# Reshaping a minibinder for a YdhG-like protein

A tryptophan sits on one strand of our target site, in a patch it shares with tyrosines and a rim of lysine- and arginine-bearing loops. The target is a YdhG-like domain-containing protein from unclassified Candidatus Dadabacteria, and the binder is a 63-residue miniprotein. Nothing here has been made or tested: structures and outcomes alike are computed.

Target: MTIDEYMAKVPAGRRGRVEEIMGRTRSWFPDARITIRYRIPTFVIGRNWVSVANQKGYVSVYTCSQEHIAPYIEKHPGIKHGTGCLNFRDRDEIDFGDLMEVVSRALTMKKA

Starting binder: MKYLLFFQKNNDSYIIKDSDGNEFPFLDFESFLEQLSHRGIPVSEEDLKELKDYPVIKIVVNV

Predicted complex (target, then binder):
């Protein structure tokens, strides 16, 4: 499955949001490789990664650690999240300035 | 070969965990089921029933 094939399956009403998250990530980290891992669009630099996934009614931004998302959830305590994961419901606004910090941590912080 | 582990930590949280230890949490059972299907993870109807009824289940898939 290619990125384009994945995006074609995203509901039209949510596709723009997924495209914006991916487009901004590509702009912020142009050296990141974009691939499909476990059928999820994933940006990769070395051993570091961040994934963007369409879900039913929301978009997930996955990272490998709670440490990466902590700055975002501190500033946005109402946002849904799991371990290392931000879940943006269709009604949630996305702060792309604060999301940049999450993505930067996910793609650049040294793994333990 | 890939090994995928599934957990349900509580009634409102479902997780796919891969062999590298990465966790993919879901807010609802429907999103979790869709991702199982998209990833080609074979889960029996009995295992899915157990995920609804128990707080934690571990399933290992060999691909």
């Amino acid at each position: 499955m290619t990125i384009d094939e994945y995006m074609a399956k995203v509901p039209a009403g949510r596709r723009g949001r997924v495209e914006e998250i991916m487009g901004r990530t590509r702009s912020w980290f142009p050296d990141a490789r974009i691939t499909i891992r476990y059928r999820i669009p994933t940006f990769v630099i070395g051993r570091n990664w961040v994934s963007v996934a369409n879900q039913k009614g929301y978009v997930s931004v996955y990272t490998c650690s709670q440490e990466h998302i902590a700055p975002y959830i501190e500033k946005h305590p109402g946002i849904k999240h799991g371990t290392g994961c931000l879940n943006f419901r269709d009604r949630d606004e996305i702060d792309f300035g604060d999301l940049m910090e999450v993505v930067s941590r996910a793609l650049t912080m040294k793994k333990a | 070969m890939k090994y995928l582990l599934f957990f349900q930590k509580n009634n409102d949280s479902y997780i796919i965990k891969d062999s590298d230890g990465n966790e993919f949490p879901f807010l609802d059972f429907e999103s979790f089921l869709e991702q199982l299907s998209h990833r080609g993870i074979p889960v029996s109807e009995e295992d899915l029933k157990e995920l609804k009824d128990y707080p934690v289940i571990k399933i290992v898939v060999n691909v």

The binder meets the site mainly through its third strand, the following loop and a helix. Each mutant is built on the incumbent, the best design so far, and compared with it.

## L4V + D18L

The binder's Leu4 has no steady target contact, while Asp18 rests against the target's Tyr38. True or false: these swaps strengthen binding?

False; predicted binding gets weaker. The mutant has no reliable placement on the target, so neither swap can be singled out.

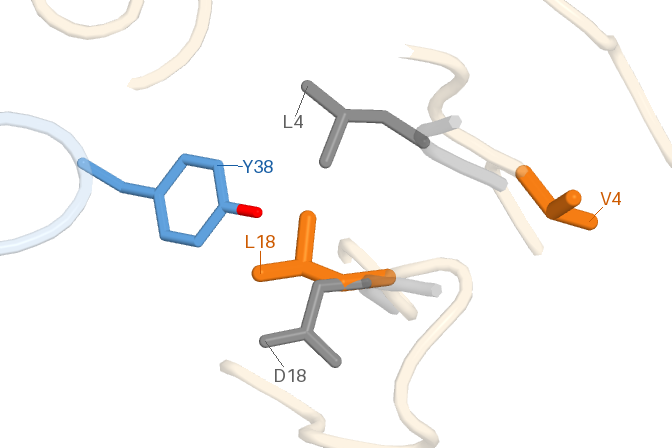
D18L and L4V near target Tyr38, overlaid on the earlier pose, with old side chains gray, new ones orange and target residues blue. The close-ups each come from a single predicted structure, whose polar contacts are dashed; the description keeps to bonds found in a majority of the models.

## L4I + S19E + H38A + R39I

The binder's Leu4 and Ser19 make no lasting contact. Its His38 has a backbone hydrogen bond to target Arg39, and its own Arg39 leans on target Tyr38. Do these swaps reduce affinity?

Yes, they are predicted to. The binding position becomes uncertain, leaving no contacts to explain why.

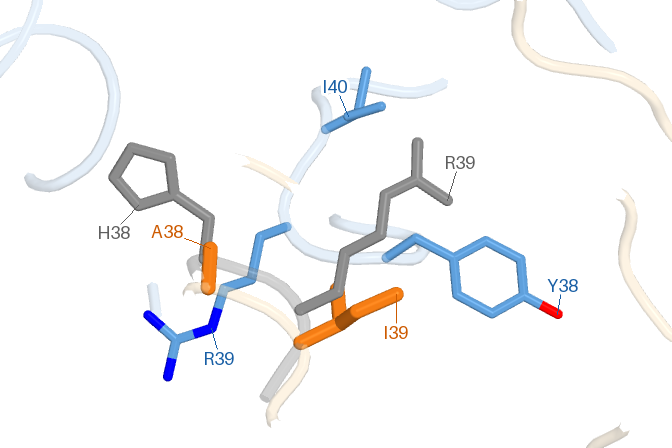
R39I and H38A beside target Tyr38, Arg39 and Ile40.

## N22L + E23F + P25M + S31Y

Binder Asn22 touches target Trp49, and Glu23 grazes Tyr62 and Thr83. Pro25 sits against Tyr62, Gly82 and Cys85, with a backbone hydrogen bond to Tyr62. Ser31 touches Tyr58 and hydrogen-bonds to Lys56's backbone. Would the mutant bind better or worse?

Worse, by prediction. No clear binding arrangement emerges, perhaps because so much added bulk crowds the interface.

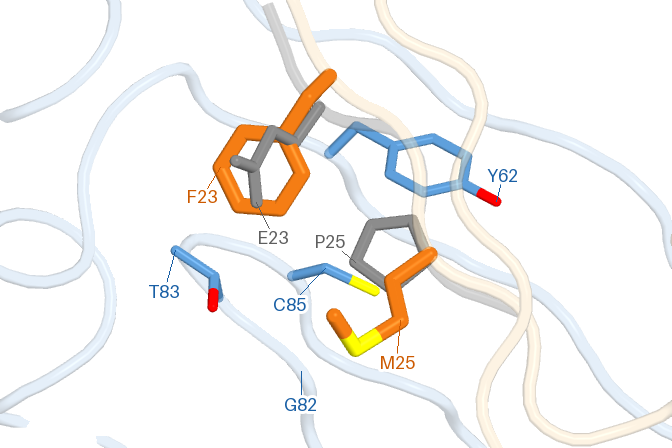
P25M and E23F overlaid on the earlier pose, with target Tyr62, Gly82, Thr83 and Cys85.

## D20E + H38A

Binder Asp20 has no steady partner, and His38 makes that backbone bond to target Arg39. Would this pair leave the binder binding any differently?

Yes, far more strongly in the model, and this mutant becomes the incumbent. Glu20 still has no partner, while Ala38 keeps the bond and now nestles against target Arg39. Binder Asp28 gains a hydrogen bond to Tyr58, Gln35 gains one to Tyr38's backbone, and Ser31 trades contact with Tyr58 for Gln55. Binder Asp18 and Phe24 let go of Tyr38 and Ile40, respectively.

Small, helix-friendly alanine may let the helix settle better. It cannot take sole credit, though, and it also appeared in an earlier losing mutant.

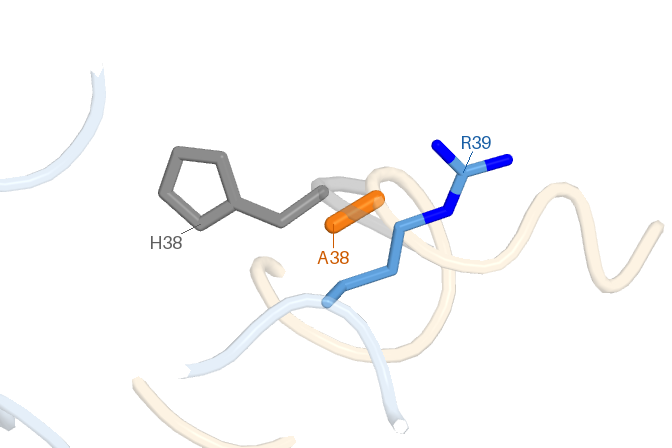
H38A beside target Arg39.

## F26Y + R39M

Binder Phe26 lies against target Gln55, and binder Arg39 against target Tyr38. True or false: these swaps strengthen binding?

False; predicted binding is far weaker. Both replacements keep their partners, and binder Tyr3 and Asp18 pick up contacts with Tyr38, but Asp28 loses its hydrogen bond to Tyr58. That loss may matter, though it hardly explains so large a drop.

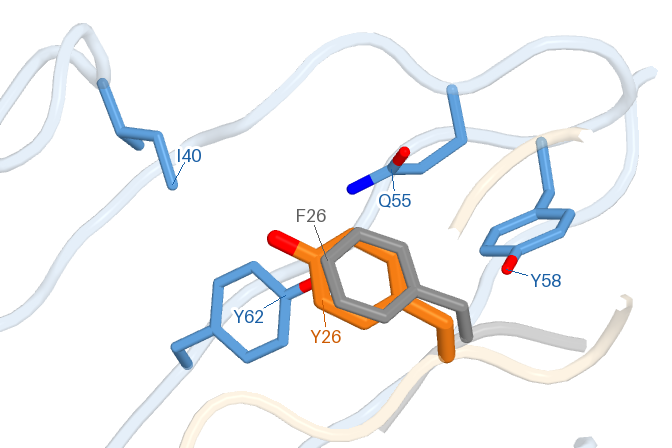
F26Y among target Ile40, Gln55, Tyr58 and Tyr62.

## P25F + S31T

Binder Pro25 has its backbone bond to target Tyr62 and touches Gly82 and Cys85. Ser31 meets Gln55 and bonds to Lys56's backbone. Do these swaps reduce affinity?

Yes, sharply, according to the prediction. Phe25 reaches target His81, Gly82 and Cys85 but gives up Tyr62, and Thr31 keeps Gln55 but loses the Lys56 bond. Binder Phe26 also leaves Gln55, and Gln35 loses its bond to Tyr38. Both sites may be too tight for larger side chains.

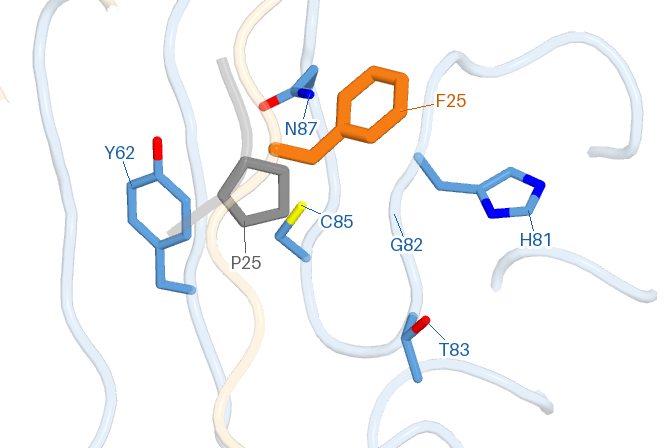
P25F with target Tyr62, His81, Gly82, Cys85 and Asn87.

## E34S + A38T

Binder Glu34 has no regular contact, while Ala38 touches target Arg39 and bonds to it through the backbone. Would the mutant bind better or worse?

Much worse, the model suggests. The contacts are unchanged and offer no explanation. Serine and threonine both favor helices less than the residues they replace, so the cost may lie within the binder.

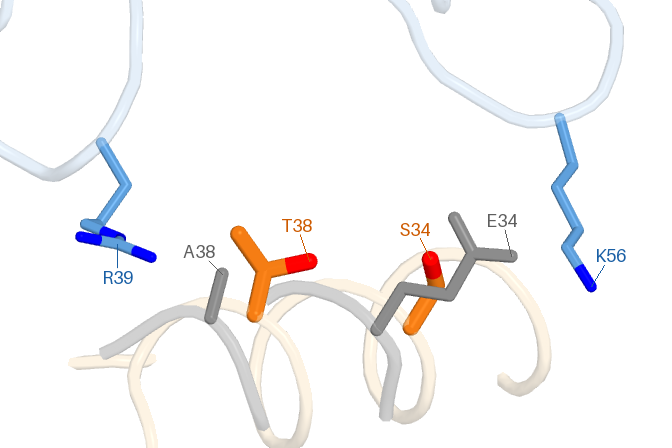
A38T and E34S with target Arg39 and Lys56.

## L27S + D28W

Binder Leu27 fits against target Tyr58, Lys80 and Asn87, with a backbone hydrogen bond to Tyr58. Asp28 also hydrogen-bonds to Tyr58. Would these swaps change binding?

Yes, it is predicted to be far weaker, with no dependable pose. Serine offers little of leucine's greasy surface and tryptophan lacks aspartate's carboxylate, so either could loosen the hold on Tyr58.

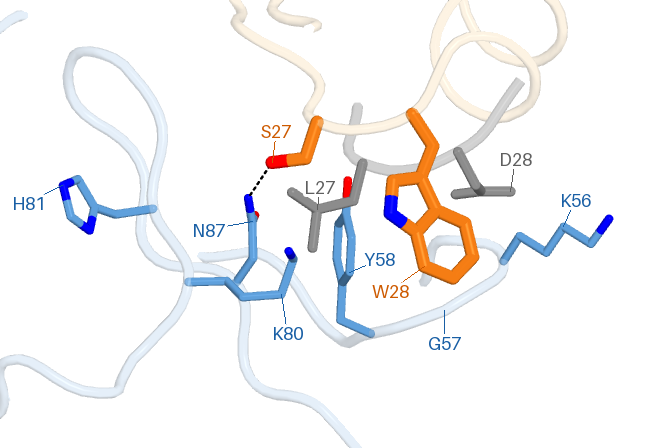
L27S and D28W with target Lys56, Tyr58, Lys80 and Asn87.

## D18N + L27F

Binder Asp18 now only brushes target Tyr38, while Leu27 sits among Tyr58, Lys80 and Asn87. True or false: this pair strengthens binding?

False; computed binding gets much weaker, and the binder finds no definite position. Phenylalanine is hydrophobic too, but its flat ring may not fit where leucine does.

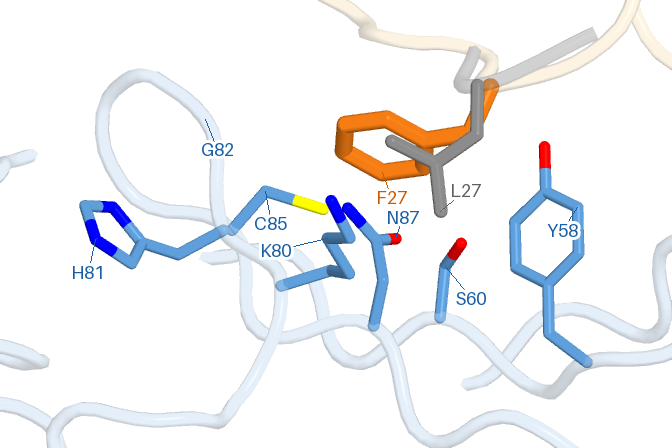
L27F overlaid on the earlier pose, near target Tyr58, Lys80 and Asn87.

## N11Y + P25S

Binder Asn11 skims target His81 and Gly82. Pro25 touches Tyr62, Gly82 and Cys85, with its backbone bonded to Tyr62. Do these swaps reduce affinity?

No, they raise predicted affinity greatly, giving a new incumbent. Tyr11 lies across target His81, Gly82 and Thr83, while Ser25 keeps the Tyr62 bond and adds a hydrogen bond to Asn87. Glycine leaves a loop's backbone exposed, which plausibly suits a flat ring, and serine offers a polar group with little bulk. Their separate contributions are unknown.

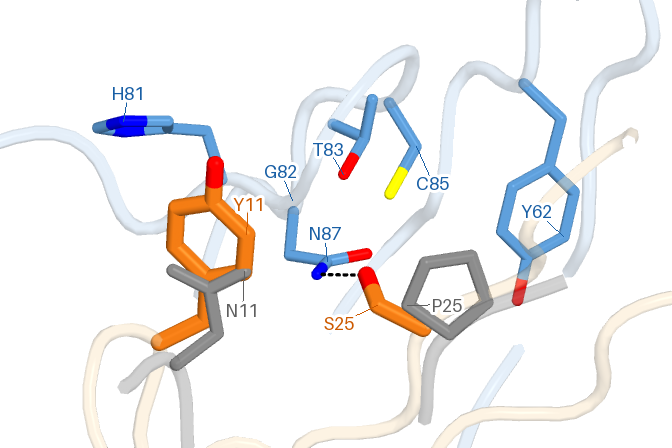
P25S and N11Y with target Tyr62, His81, Gly82, Thr83 and Asn87.

## E23D + S31P

Binder Glu23 now touches and hydrogen-bonds to target Thr83. Ser31 meets Gln55 and bonds to Lys56's backbone. Would the mutant bind better or worse?

Far worse, as modelled. The binder shifts, leaving Asp23 in glancing contact with target Thr63 and Cys64, and Pro31 touching Gln55 without the Lys56 bond. Binder Tyr11 loses His81, and Phe24 and Ser25 lose Tyr62. New contacts with target Gln66, Thr83 and Lys111 do not compensate. Proline, which cannot donate a hydrogen bond, is a plausible culprit.

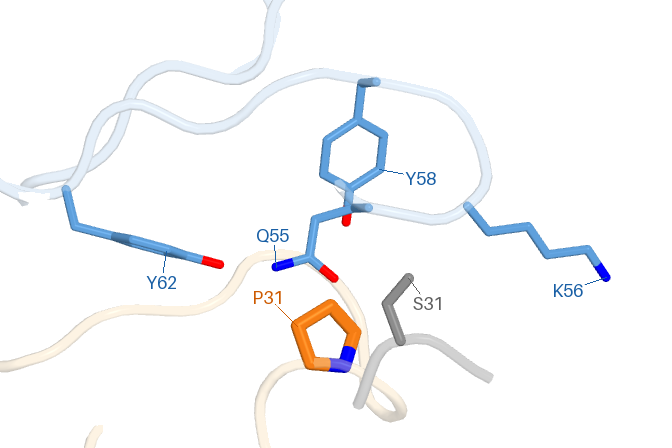
S31P with target Gln55, Lys56, Tyr58 and Tyr62.

## L27F + Q35R

Binder Leu27 still holds target Tyr58, Lys80 and Asn87. Gln35 touches Ile40 and hydrogen-bonds to Tyr38's backbone. Would these swaps make any difference?

Yes, binding is expected to be far weaker, and no trustworthy pose remains. A second loss with Phe27 strengthens the suspicion of a poor fit, though adding a positive charge near target Arg39 could also hurt.

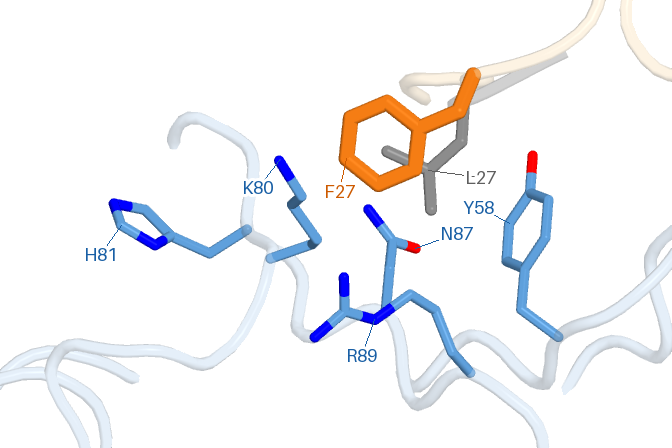
L27F with target Tyr58, Lys80, Asn87 and Arg89.

## Y11L + S25I + D28Q + A38M

Binder Tyr11 covers target His81, Gly82 and Thr83, and Ser25 bonds to Tyr62 and Asn87. Asp28 touches Lys56 and bonds to Tyr58, while Ala38 meets target Tyr38 and Arg39. True or false: these swaps strengthen binding?

False; predicted binding falls steeply, and the placement is unresolved. A ring, a hydroxyl and a charge vanish together while position 38 grows, so any of the swaps could be responsible.

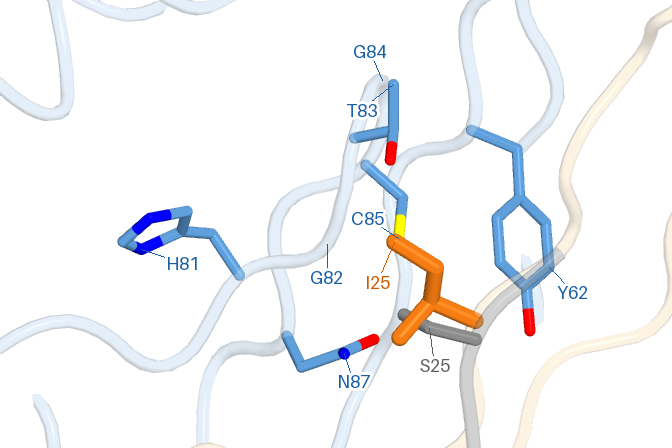
S25I overlaid on the earlier pose, near target Tyr62, Gly82, Cys85 and Asn87.

## L27V + S31G

Binder Leu27 rests on target Tyr58, Lys80 and Asn87, and Ser31 on Gln55, with its bond to Lys56's backbone. Does trimming both reduce affinity?

Yes, heavily, in a prediction that yields no firm pose. Valine may be too short to reach leucine's partners, while glycine removes a hydroxyl and tends to loosen helices.

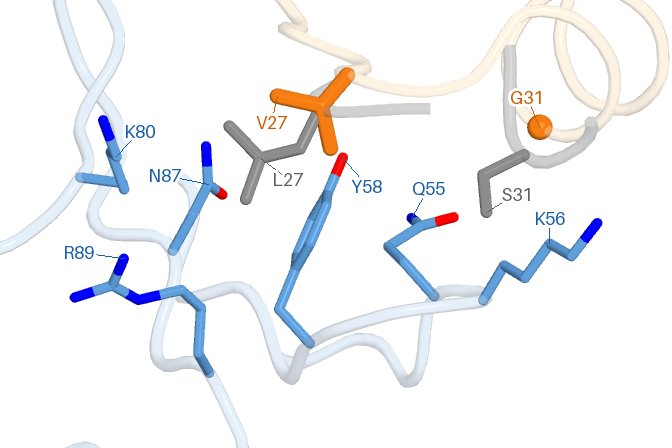
L27V and S31G with target Gln55, Lys56, Tyr58, Lys80 and Asn87.

## D28W + S31R

Binder Asp28 and Ser31 both engage target Lys56, with Asp28 also bonded to Tyr58 and Ser31 touching Gln55. Would the mutant bind better or worse?

Much worse by computation, with no convincing docked position. Both replacements are bulky, and losing a negative charge while gaining a positive one probably sits badly beside a lysine.

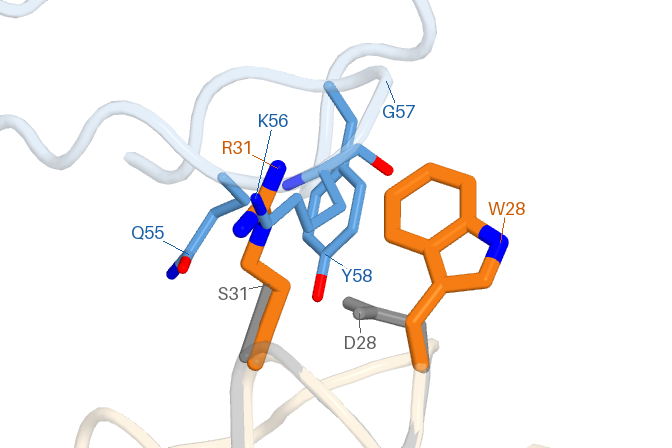
S31R and D28W overlaid on the earlier pose, with target Gln55, Lys56 and Tyr58.

## F7Y + N22V + E23D + F24W

Binder Phe7 has no steady target contact. Asn22 touches target Trp49, Glu23 bonds to Thr83, and Phe24 lies against Trp49 and Tyr62. Would these swaps change binding?

Yes, predicted binding is stronger, and this mutant takes over as incumbent. Tyr7 still has no target partner. Val22 touches target Cys64 as well as Trp49, and Trp24 keeps both aromatic neighbors. Asp23 retains the Thr83 bond, which points to proline as the trouble in E23D + S31P. Strand-friendly valine and a broader ring may suit this hydrophobic patch, but no swap is isolated.

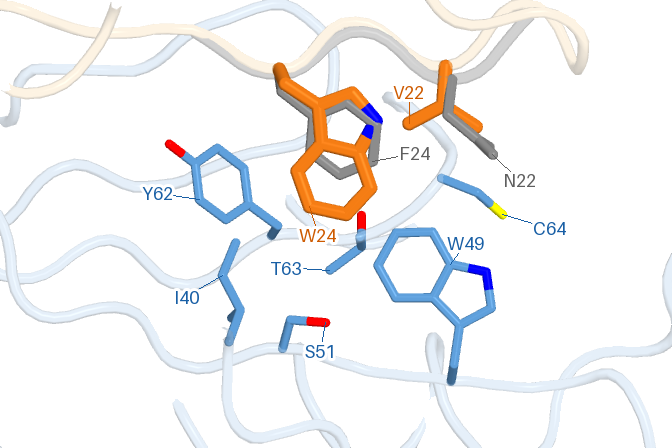
F24W and N22V with target Trp49, Tyr62 and Cys64.

## What this target wants

That last mutant is the best overall, with a confidently modelled interface and far stronger predicted binding than the start. It carries F7Y + N11Y + D20E + N22V + E23D + F24W + P25S + H38A.

Final binder: MKYLLFYQKNYDSYIIKDSEGVDWSFLDFESFLEQLSARGIPVSEEDLKELKDYPVIKIVVNV

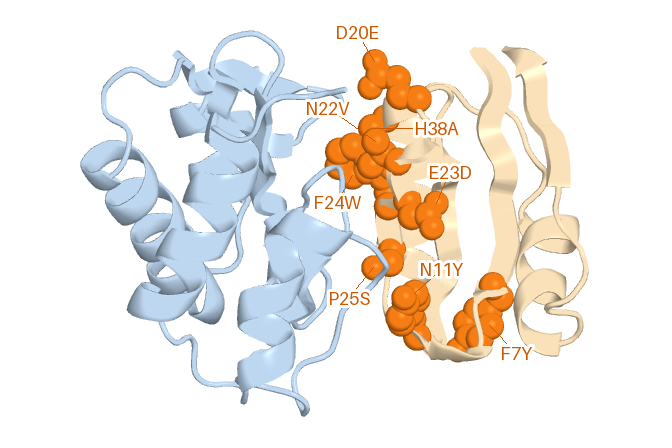
The final complex, with the target pale blue, the binder pale orange and side chains that differ from the start as orange spheres.

Because swaps always came in groups, the preferences for single positions are inferences. Along the binder's strand, the predictions favor hydrophobic residues at 22 and 24 against target Trp49, an acidic residue at 23 for Thr83, and serine at 25 for Tyr62 and Asn87. Nearby, they favor tyrosine at 11 over the target's His81 to Thr83 loop.

Around target Gln55, Lys56 and Tyr58, they favor keeping binder Phe26, Leu27, Asp28 and Ser31, along with Glu30, which forms a salt bridge to Lys56. Farther along the helix, binder Gln35, a small Ala38 and Arg39 suit the target's Tyr38 to Ile40 stretch.

The predictions argue against large hydrophobic residues at binder position 25, helix-weakening swaps, and replacing Leu27, Asp28 or Ser31: every mutant that changed one of those residues fared worse.